Tuning a minibinder against a DUF4326 domain-containing protein

The starting design is a helical minibinder of 81 residues that sits mainly against the loops of its target, a DUF4326 domain-containing protein. All structures and binding changes described here are a computational model's predictions rather than experimental observations.

Target sequence: MSVCSIRKKDLNKRGIESFAEWLDRPDSVYIGRRQVYVQGTFNSKWKNPFSVKKYGREGCIQKYREMIVGSELMQDLEELRGKELGCWCFPEKCHGDVLLELLESRRM

Starting binder: DEPIDEDEFELLMDMMRFFGEEFREELREVRRQARRGFRRFRRALLRLMRKIYRENPRLLEEFMEKYGEEYGMDYIDFEEQ

Predicted complex (target, then binder):
Amino acid sequence: MSVCSIRKKDLNKRGIESFAEWLDRPDSVYIGRRQVYVQGTFNSKWKNPFSVKKYGREGCIQKYREMIVGSELMQDLEELRGKELGCWCFPEKCHGDVLLELLESRRM
Amino acid sequence: DEPIDEDEFELLMDMMRFFGEEFREELREVRRQARRGFRRFRRALLRLMRKIYRENPRLLEEFMEKYGEEYGMDYIDFEEQ
Repeated sequence: MSVCSIRKKDLNKRGIESFAEWLDRPDSVYIGRRQVYVQGTFNSKWKNPFSVKKYGREGCIQKYREMIVGSELMQDLEELRGKELGCWCFPEKCHGDVLLELLESRRM
Repeated sequence: DEPIDEDEFELLMDMMRFFGEEFREELREVRRQARRGFRRFRRALLRLMRKIYRENPRLLEEFMEKYGEEYGMDYIDFEEQ
């Protein structure tokens, strides 16, 4: 399981032409928001609703952690095992790192 | 046609704040289309982004950096009419 960049330039380096092509892969899970610039994106149930602009990078990640831990999404974490989580900010730290951390802690 | 969400409304407000004097009429049109739904909003917004790119690409890049929108920018086909 990993986090990857779905920016067009990063996907193109992997031979993937578009977000839609990446999303069609069986191991891809989109964890971001609907993006008006990018056809086919949607508001993932895994999105971080706390913006970096309002809360700072570390603040939005901490608020995301608190939200997820207290939510029914904890029941769905196993859906992410073995998947490639697509986000816009990789390799910068983001809410995808929270999901990896939470899933790793449940290995037991 | 789905309505625009809170994040998309905030983007529109940021654009009106940043571009409002130079592109006032175009932004009023984007707002008008946004009331009709997401797909109309998206179409009008992209048309405006292409116009801004043609007329003042430096200003568009400045907006994208300031408001953290640059990650999706390379998906926009600026050559489309």

The binder's acidic N-terminal region forms salt bridges with target Arg33, Arg34 and Lys54. Its third helix covers target Val36 and Tyr37, and its fourth also meets Tyr37. In the loop that follows, binder Tyr71 and Tyr75 lie against target Arg7 and Trp88. Each variant is made from the best design so far and compared with it.

The first variant changes phenylalanine 9 to methionine and methionine 15 to glutamine in helix 1, and glutamate 79 to asparagine in the tail. None of these residues has a lasting contact with the target. The calculation strongly disfavors the combination, and no reliable binding arrangement emerges. Lost contacts cannot explain this, though the two hydrophobic residues may support the binder's own fold.

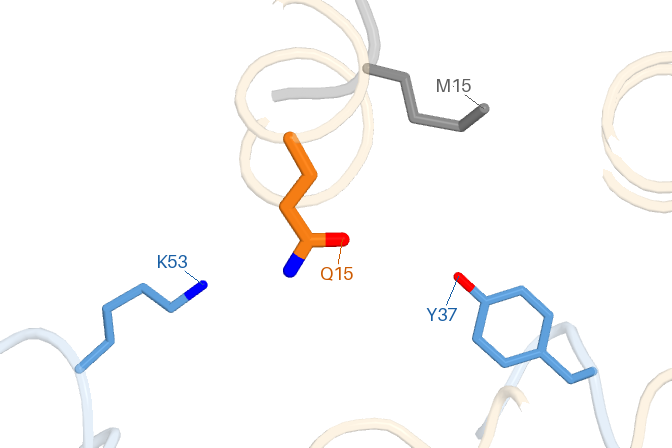
Methionine 15 to glutamine is overlaid on the earlier pose near target Tyr37 and Lys53, with the old side chain gray, the new one orange and target residues blue. Dashes in these pictures mark polar contacts in a single prediction; the discussion ignores those that don't recur across predictions.

Next come aspartate 5 to threonine, glutamate 8 to aspartate and methionine 64 to lysine. Binder Asp5 and Glu8 both pair with target Arg34, Asp5 also hydrogen bonds to target Asn43, and Met64 in helix 4 leans on target Tyr37. Together the mutations are expected to hurt badly. The binder cannot be placed with confidence, perhaps because removing one acid and shortening another loosens its hold on Arg34, although the new lysine could also contribute.

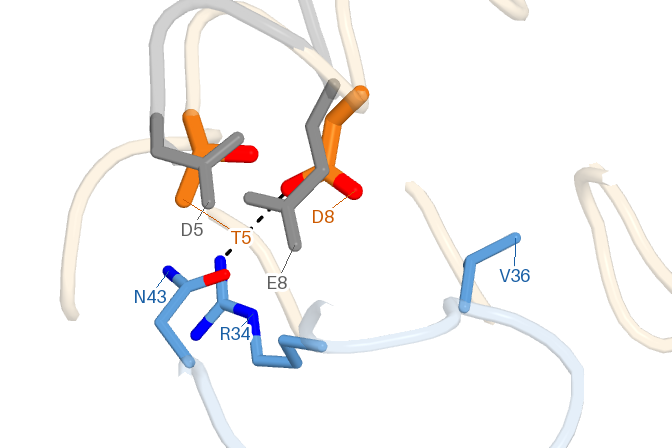
Aspartate 5 to threonine and glutamate 8 to aspartate are shown with target Arg34, Val36 and Asn43.

Leucine 11 to aspartate alters a helix 1 residue that only grazes target Val36 and Tyr37. This single mutation is expected to reduce affinity sharply, and it leaves the pose uncertain. A carboxylate is costly to shield from water, so it probably fits poorly between the binder's core and this nonpolar patch.

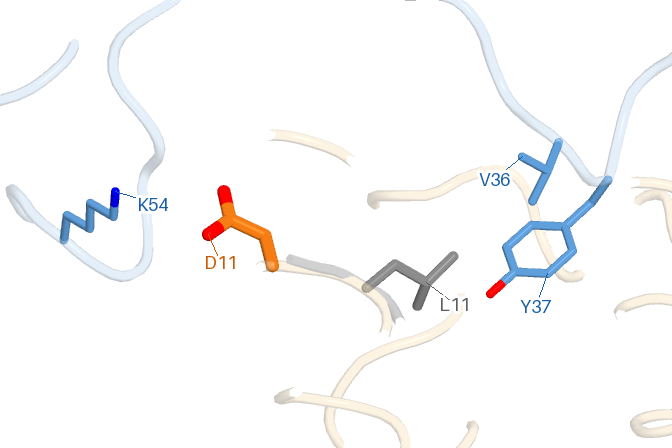
Leucine 11 to aspartate is overlaid on the earlier pose beside target Val36, Tyr37 and Lys54.

Aspartate 5 to threonine now appears alone, at the loop position that engages target Arg34 and Asn43. It is disfavored by the calculation. Thr5 merely brushes those partners, and farther away binder Met73 replaces Met64 and Glu69 against target Tyr37. A neutral hydroxyl cannot reproduce a salt bridge, which likely explains the loss. The earlier triple fares worse, suggesting that its other mutations add a cost.

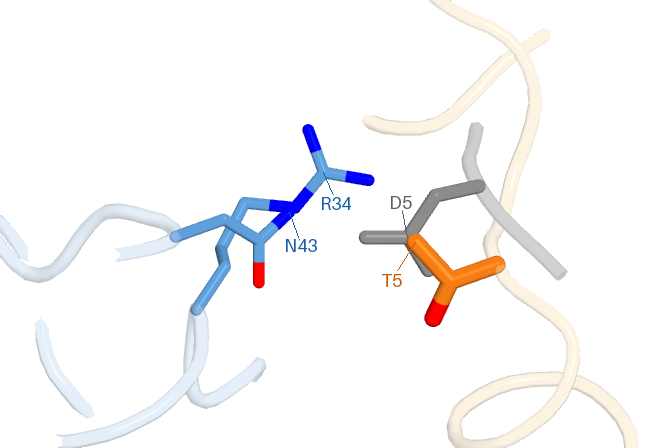
Aspartate 5 to threonine is shown with target Arg34 and Asn43.

Another variant combines aspartate 7 to asparagine, phenylalanine 38 to tryptophan and methionine 64 to glutamine. Binder Asp7 forms a salt bridge with target Arg33, Phe38 in helix 3 rests on target Arg34 and Val36, and Met64 meets target Tyr37. The set is heavily disfavored by the calculation and yields no dependable pose. Lost charge pairing or crowding by the larger ring could be responsible, but their effects cannot be separated.

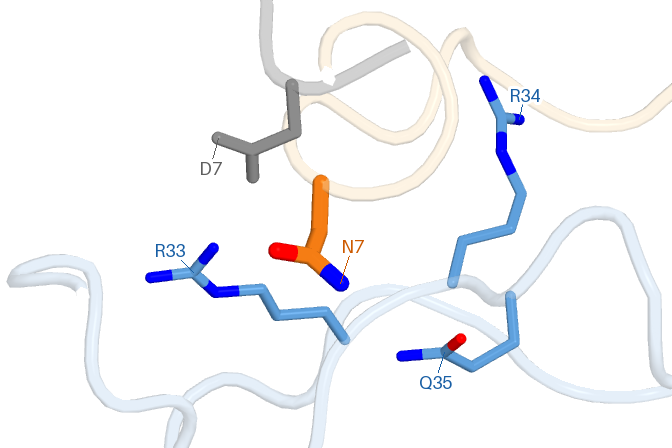
Aspartate 7 to asparagine is overlaid on the earlier pose near target Arg33, Arg34 and Gln35.

Leucine 45 to alanine comes with lysine 51 to arginine and lysine 66 to glutamate. Of these, only Leu45 in helix 3 touches the target consistently, at Val36. The variant is expected to reduce affinity greatly. Ala45 makes no stable contact and the binder shifts: Leu11 reaches target Tyr37, Met64 leaves it, and Arg42 loses its hydrogen bond to target Val36 and its contact with Gln39. Alanine may offer too little to hold this spot, having neither reach nor a polar group, though the lysine mutations may matter too.

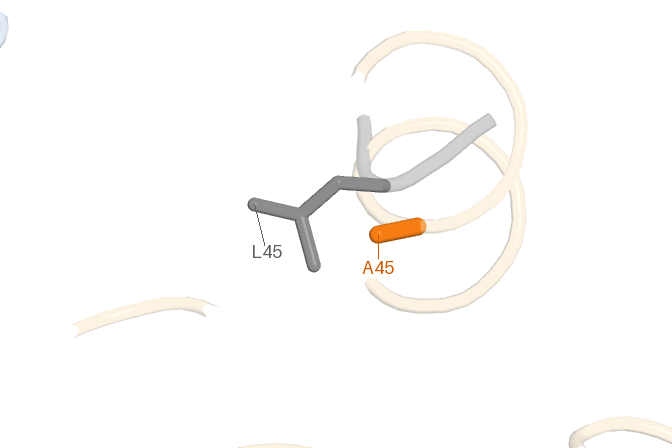
Leucine 45 to alanine is shown with the old binder overlaid on the new pose.

Leucine 46 to aspartate, methionine 49 to arginine and glutamate 69 to glutamine all replace binder residues that lie against target Tyr37. They are expected to hurt severely, and the model finds no convincing placement. Surrounding an aromatic ring with charges where it had nonpolar neighbors is a plausible cause.

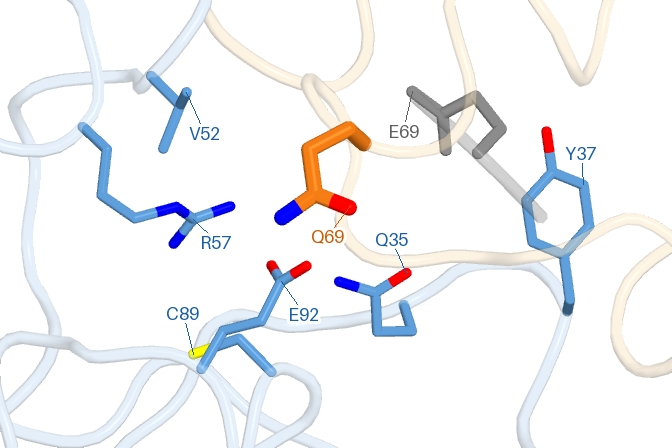
Glutamate 69 to glutamine is overlaid on the earlier pose among target residues including Gln35, Tyr37 and Arg57.

The next variant carries isoleucine 4 to methionine, phenylalanine 38 to glutamine and tyrosine 71 to leucine. Binder Ile4 skims target Arg34, and Phe38 covers Arg34 and Val36. Binder Tyr71 sits against target Arg7 and Trp88 while hydrogen bonding to Glu92. The calculation strongly disfavors this variant, whose pose is unresolved. Losing both aromatic rings may remove too much packing surface.

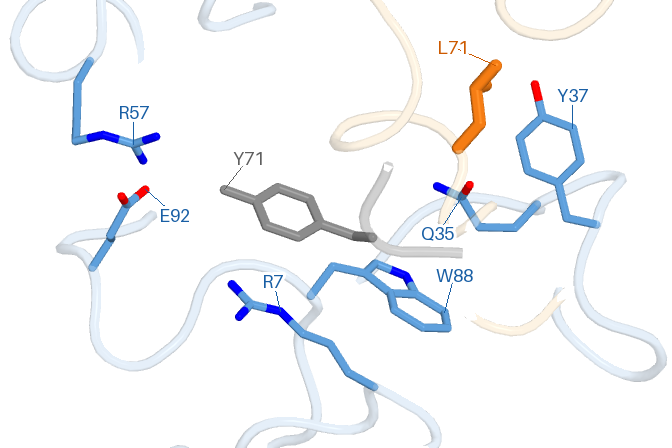
Tyrosine 71 to leucine is overlaid on the earlier pose among target residues including Arg7, Trp88 and Glu92.

Methionine 15 to glutamine is then made by itself, at a position with no regular partner on the target. It is expected to hurt. Gln15 also stays out of the interface, yet binder Asp7 and Glu8 lose their salt bridges and Asp5 loses its bond to target Asn43. New contacts from binder Leu45 and Glu69 apparently do not compensate. Met15 may help position helix 1 and its acids from within the binder.

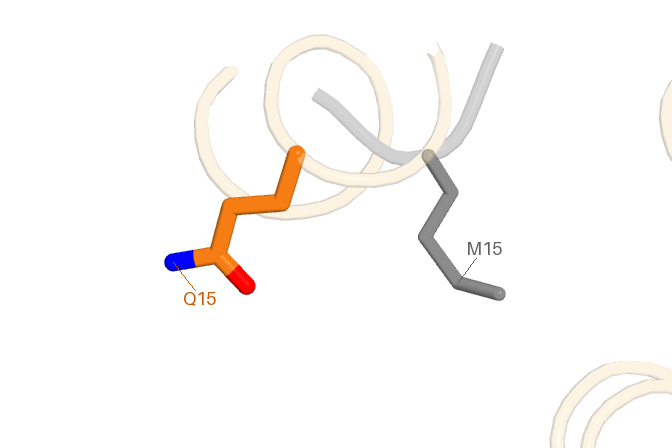
Methionine 15 to glutamine is shown with the old binder overlaid on the new pose.

Tyrosine 71 to phenylalanine removes the hydroxyl from the loop residue that bonds to target Glu92 and contacts Arg7 and Trp88. The change is expected to reduce affinity by a wide margin. Phe71 leaves those partners and only lightly meets target Gln35 and Tyr37, while binder Met73 takes over from Met64 and Glu69 on Tyr37. In this version of the loop, the hydroxyl seems to keep the ring in place.

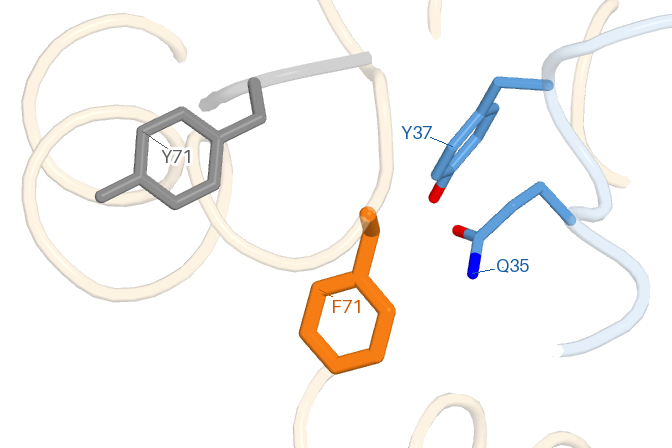
Tyrosine 71 to phenylalanine is shown near target Gln35 and Tyr37, with the old binder overlaid on the new pose.

That same mutation is next joined by arginine 42 to histidine and isoleucine 76 to glutamine. Binder Arg42 in helix 3 bonds to the backbone of target Val36 and touches Gln39, while Ile76 contacts target Tyr37. The trio is strongly disfavored by the calculation, with no trustworthy pose. Phe71 could account for this alone, so little can be concluded about the other two.

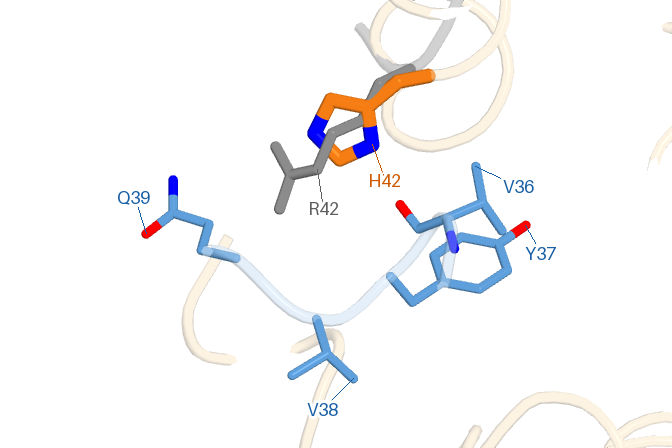
Arginine 42 to histidine is shown with target Val36, Tyr37, Val38 and Gln39.

Phenylalanine 38 to glutamine returns alongside glycine 68 to aspartate and tyrosine 75 to glutamate. Binder Phe38 lies on target Arg34 and Val36, and Gly68 has no persistent contact. Binder Tyr75 nestles among target Arg7, Lys8, Phe19, Val38 and Trp88, bonding to the backbone of Ile6 and Phe19. These mutations are expected to hurt a great deal, and no clear binding mode remains. Glutamate is probably a poor substitute for a ring in that pocket, although its effect is not isolated.

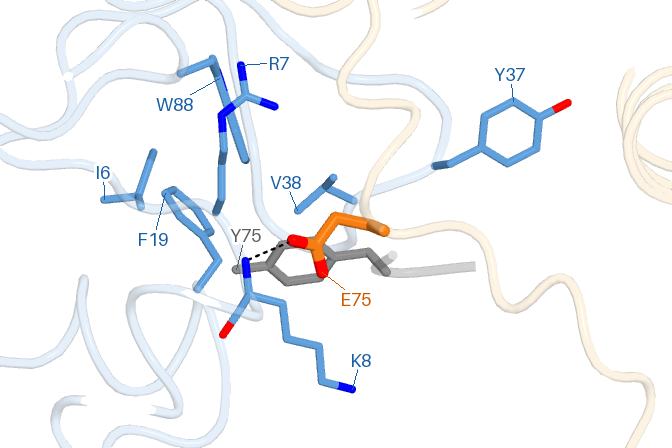
Tyrosine 75 to glutamate is shown among target residues including Ile6, Arg7, Phe19 and Trp88.

Aspartate 7 to glycine, glutamate 8 to threonine and methionine 49 to serine change the binder's partners for target Arg33, Arg34 and Tyr37, respectively. The calculation disfavors the result. The salt bridges at binder positions 7 and 8 disappear, but Thr8 settles against target Val36 and Ser49 both touches and hydrogen bonds to Tyr37. These contacts, with new packing from binder Leu11, Leu45 and Met73, may partly offset the lost charge pairing.

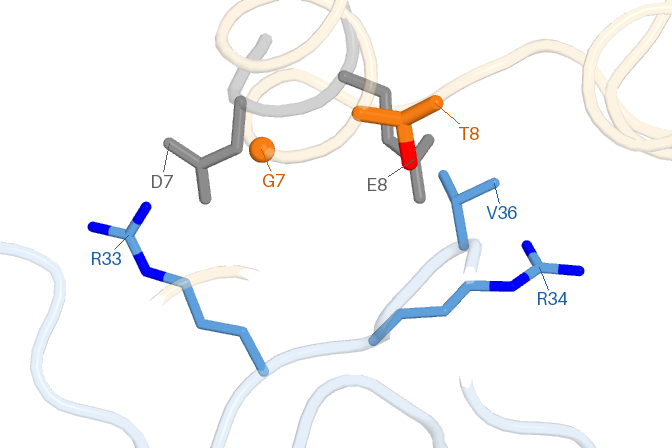
Glutamate 8 to threonine and aspartate 7 to glycine are shown with target Arg33, Arg34 and Val36.

Leucine 46 to methionine and isoleucine 76 to valine, both at positions touching target Tyr37, are combined with lysine 66 to glutamate outside the interface. This is expected to reduce affinity markedly. Met46 and Val76 still reach Tyr37, but binder Met64 and Glu69 leave it, and target Arg7 trades binder Tyr71 for a salt bridge with Glu69. The contacts do not explain so large a loss. Glu66 also appears in the Ala45 variant, which makes the charge reversal a suspect, though an unproven one.

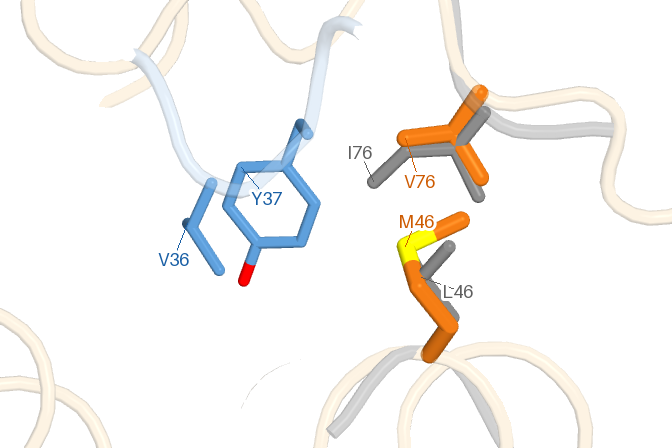
Leucine 46 to methionine and isoleucine 76 to valine are shown with target Val36 and Tyr37.

Glycine 72 to proline, again made on the starting design, alters a loop residue in faint contact with target Tyr37 and Val38. It is favored by the calculation and gives the new best design so far. Pro72 presses against target Gln35 and Trp88, and binder Leu11 closes onto target Val36 and Tyr37. Proline likely adds nonpolar surface while stiffening the loop. That seems to outweigh binder Met64 and Glu69 leaving Tyr37, Tyr71 leaving target Arg7, and Arg17 approaching the similarly charged target Lys53.

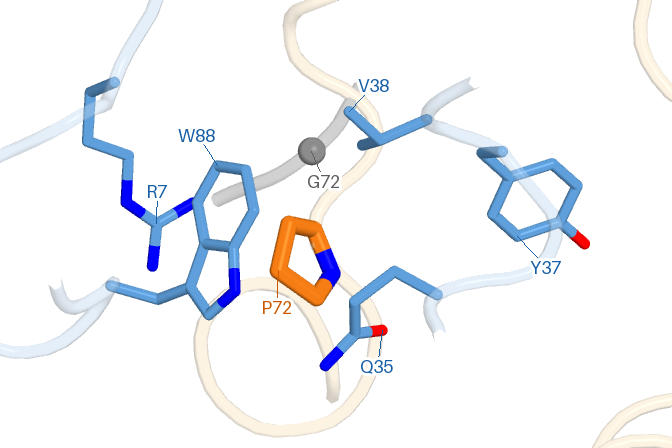
Glycine 72 to proline is shown with target Arg7, Gln35, Tyr37, Val38 and Trp88.

With Pro72 retained, a variant adds phenylalanine 18 to leucine, arginine 40 to alanine and leucine 45 to serine. Binder Phe18 and Arg40 have no sustained target contact, while Leu45 now touches both Val36 and Tyr37 of the target. The combination is expected to enhance affinity and is kept. Ser45 hydrogen bonds to Tyr37 and stays against it, binder Glu8 gains contact with Val36, and Leu18 and Ala40 remain outside the interface. Serine may succeed by offering a hydroxyl that alanine lacks, but the loop differs between those variants and the accompanying mutations could share the credit.

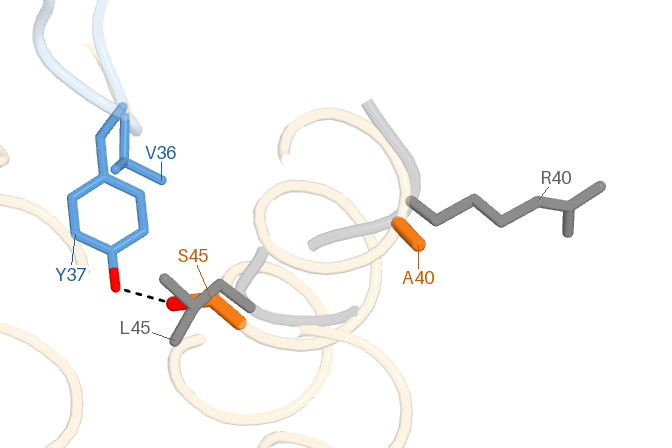
Leucine 45 to serine and arginine 40 to alanine are shown with target Val36 and Tyr37.

The best design overall therefore carries Leu18, Ala40, Ser45 and Pro72. The calculation strongly favors it over the start and models its interface with confidence.

Final binder: DEPIDEDEFELLMDMMRLFGEEFREELREVRRQARRGFRAFRRASLRLMRKIYRENPRLLEEFMEKYGEEYPMDYIDFEEQ

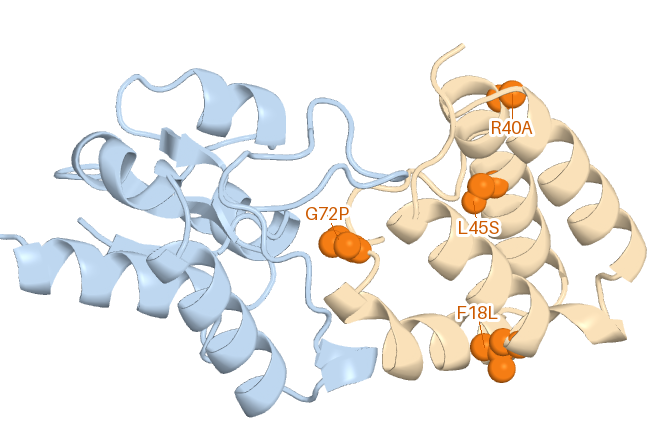
The final complex is shown with the target pale blue, the binder pale orange and side chains that differ from the start as orange spheres.

Against this target, the predictions favor acids at binder positions 2, 5, 7 and 8 facing target Arg33 and Arg34, with the most direct evidence for Asp5. Around target Val36 and Tyr37 they favor a largely nonpolar cradle of binder Leu11, Phe38, Phe41, Leu46, Met49, Met73 and Ile76, with room for a small hydrogen-bonding residue at 45. Near target Trp88 they favor proline at binder position 72, and the best design keeps Tyr75 in its pocket, bonded to the target backbone.

The predictions argue against neutralizing those acids, putting a charge at binder position 11, or making Met15 polar even though it lies outside the interface. Tyr71 is also best left with its hydroxyl, although that evidence comes from the loop before Pro72 is added.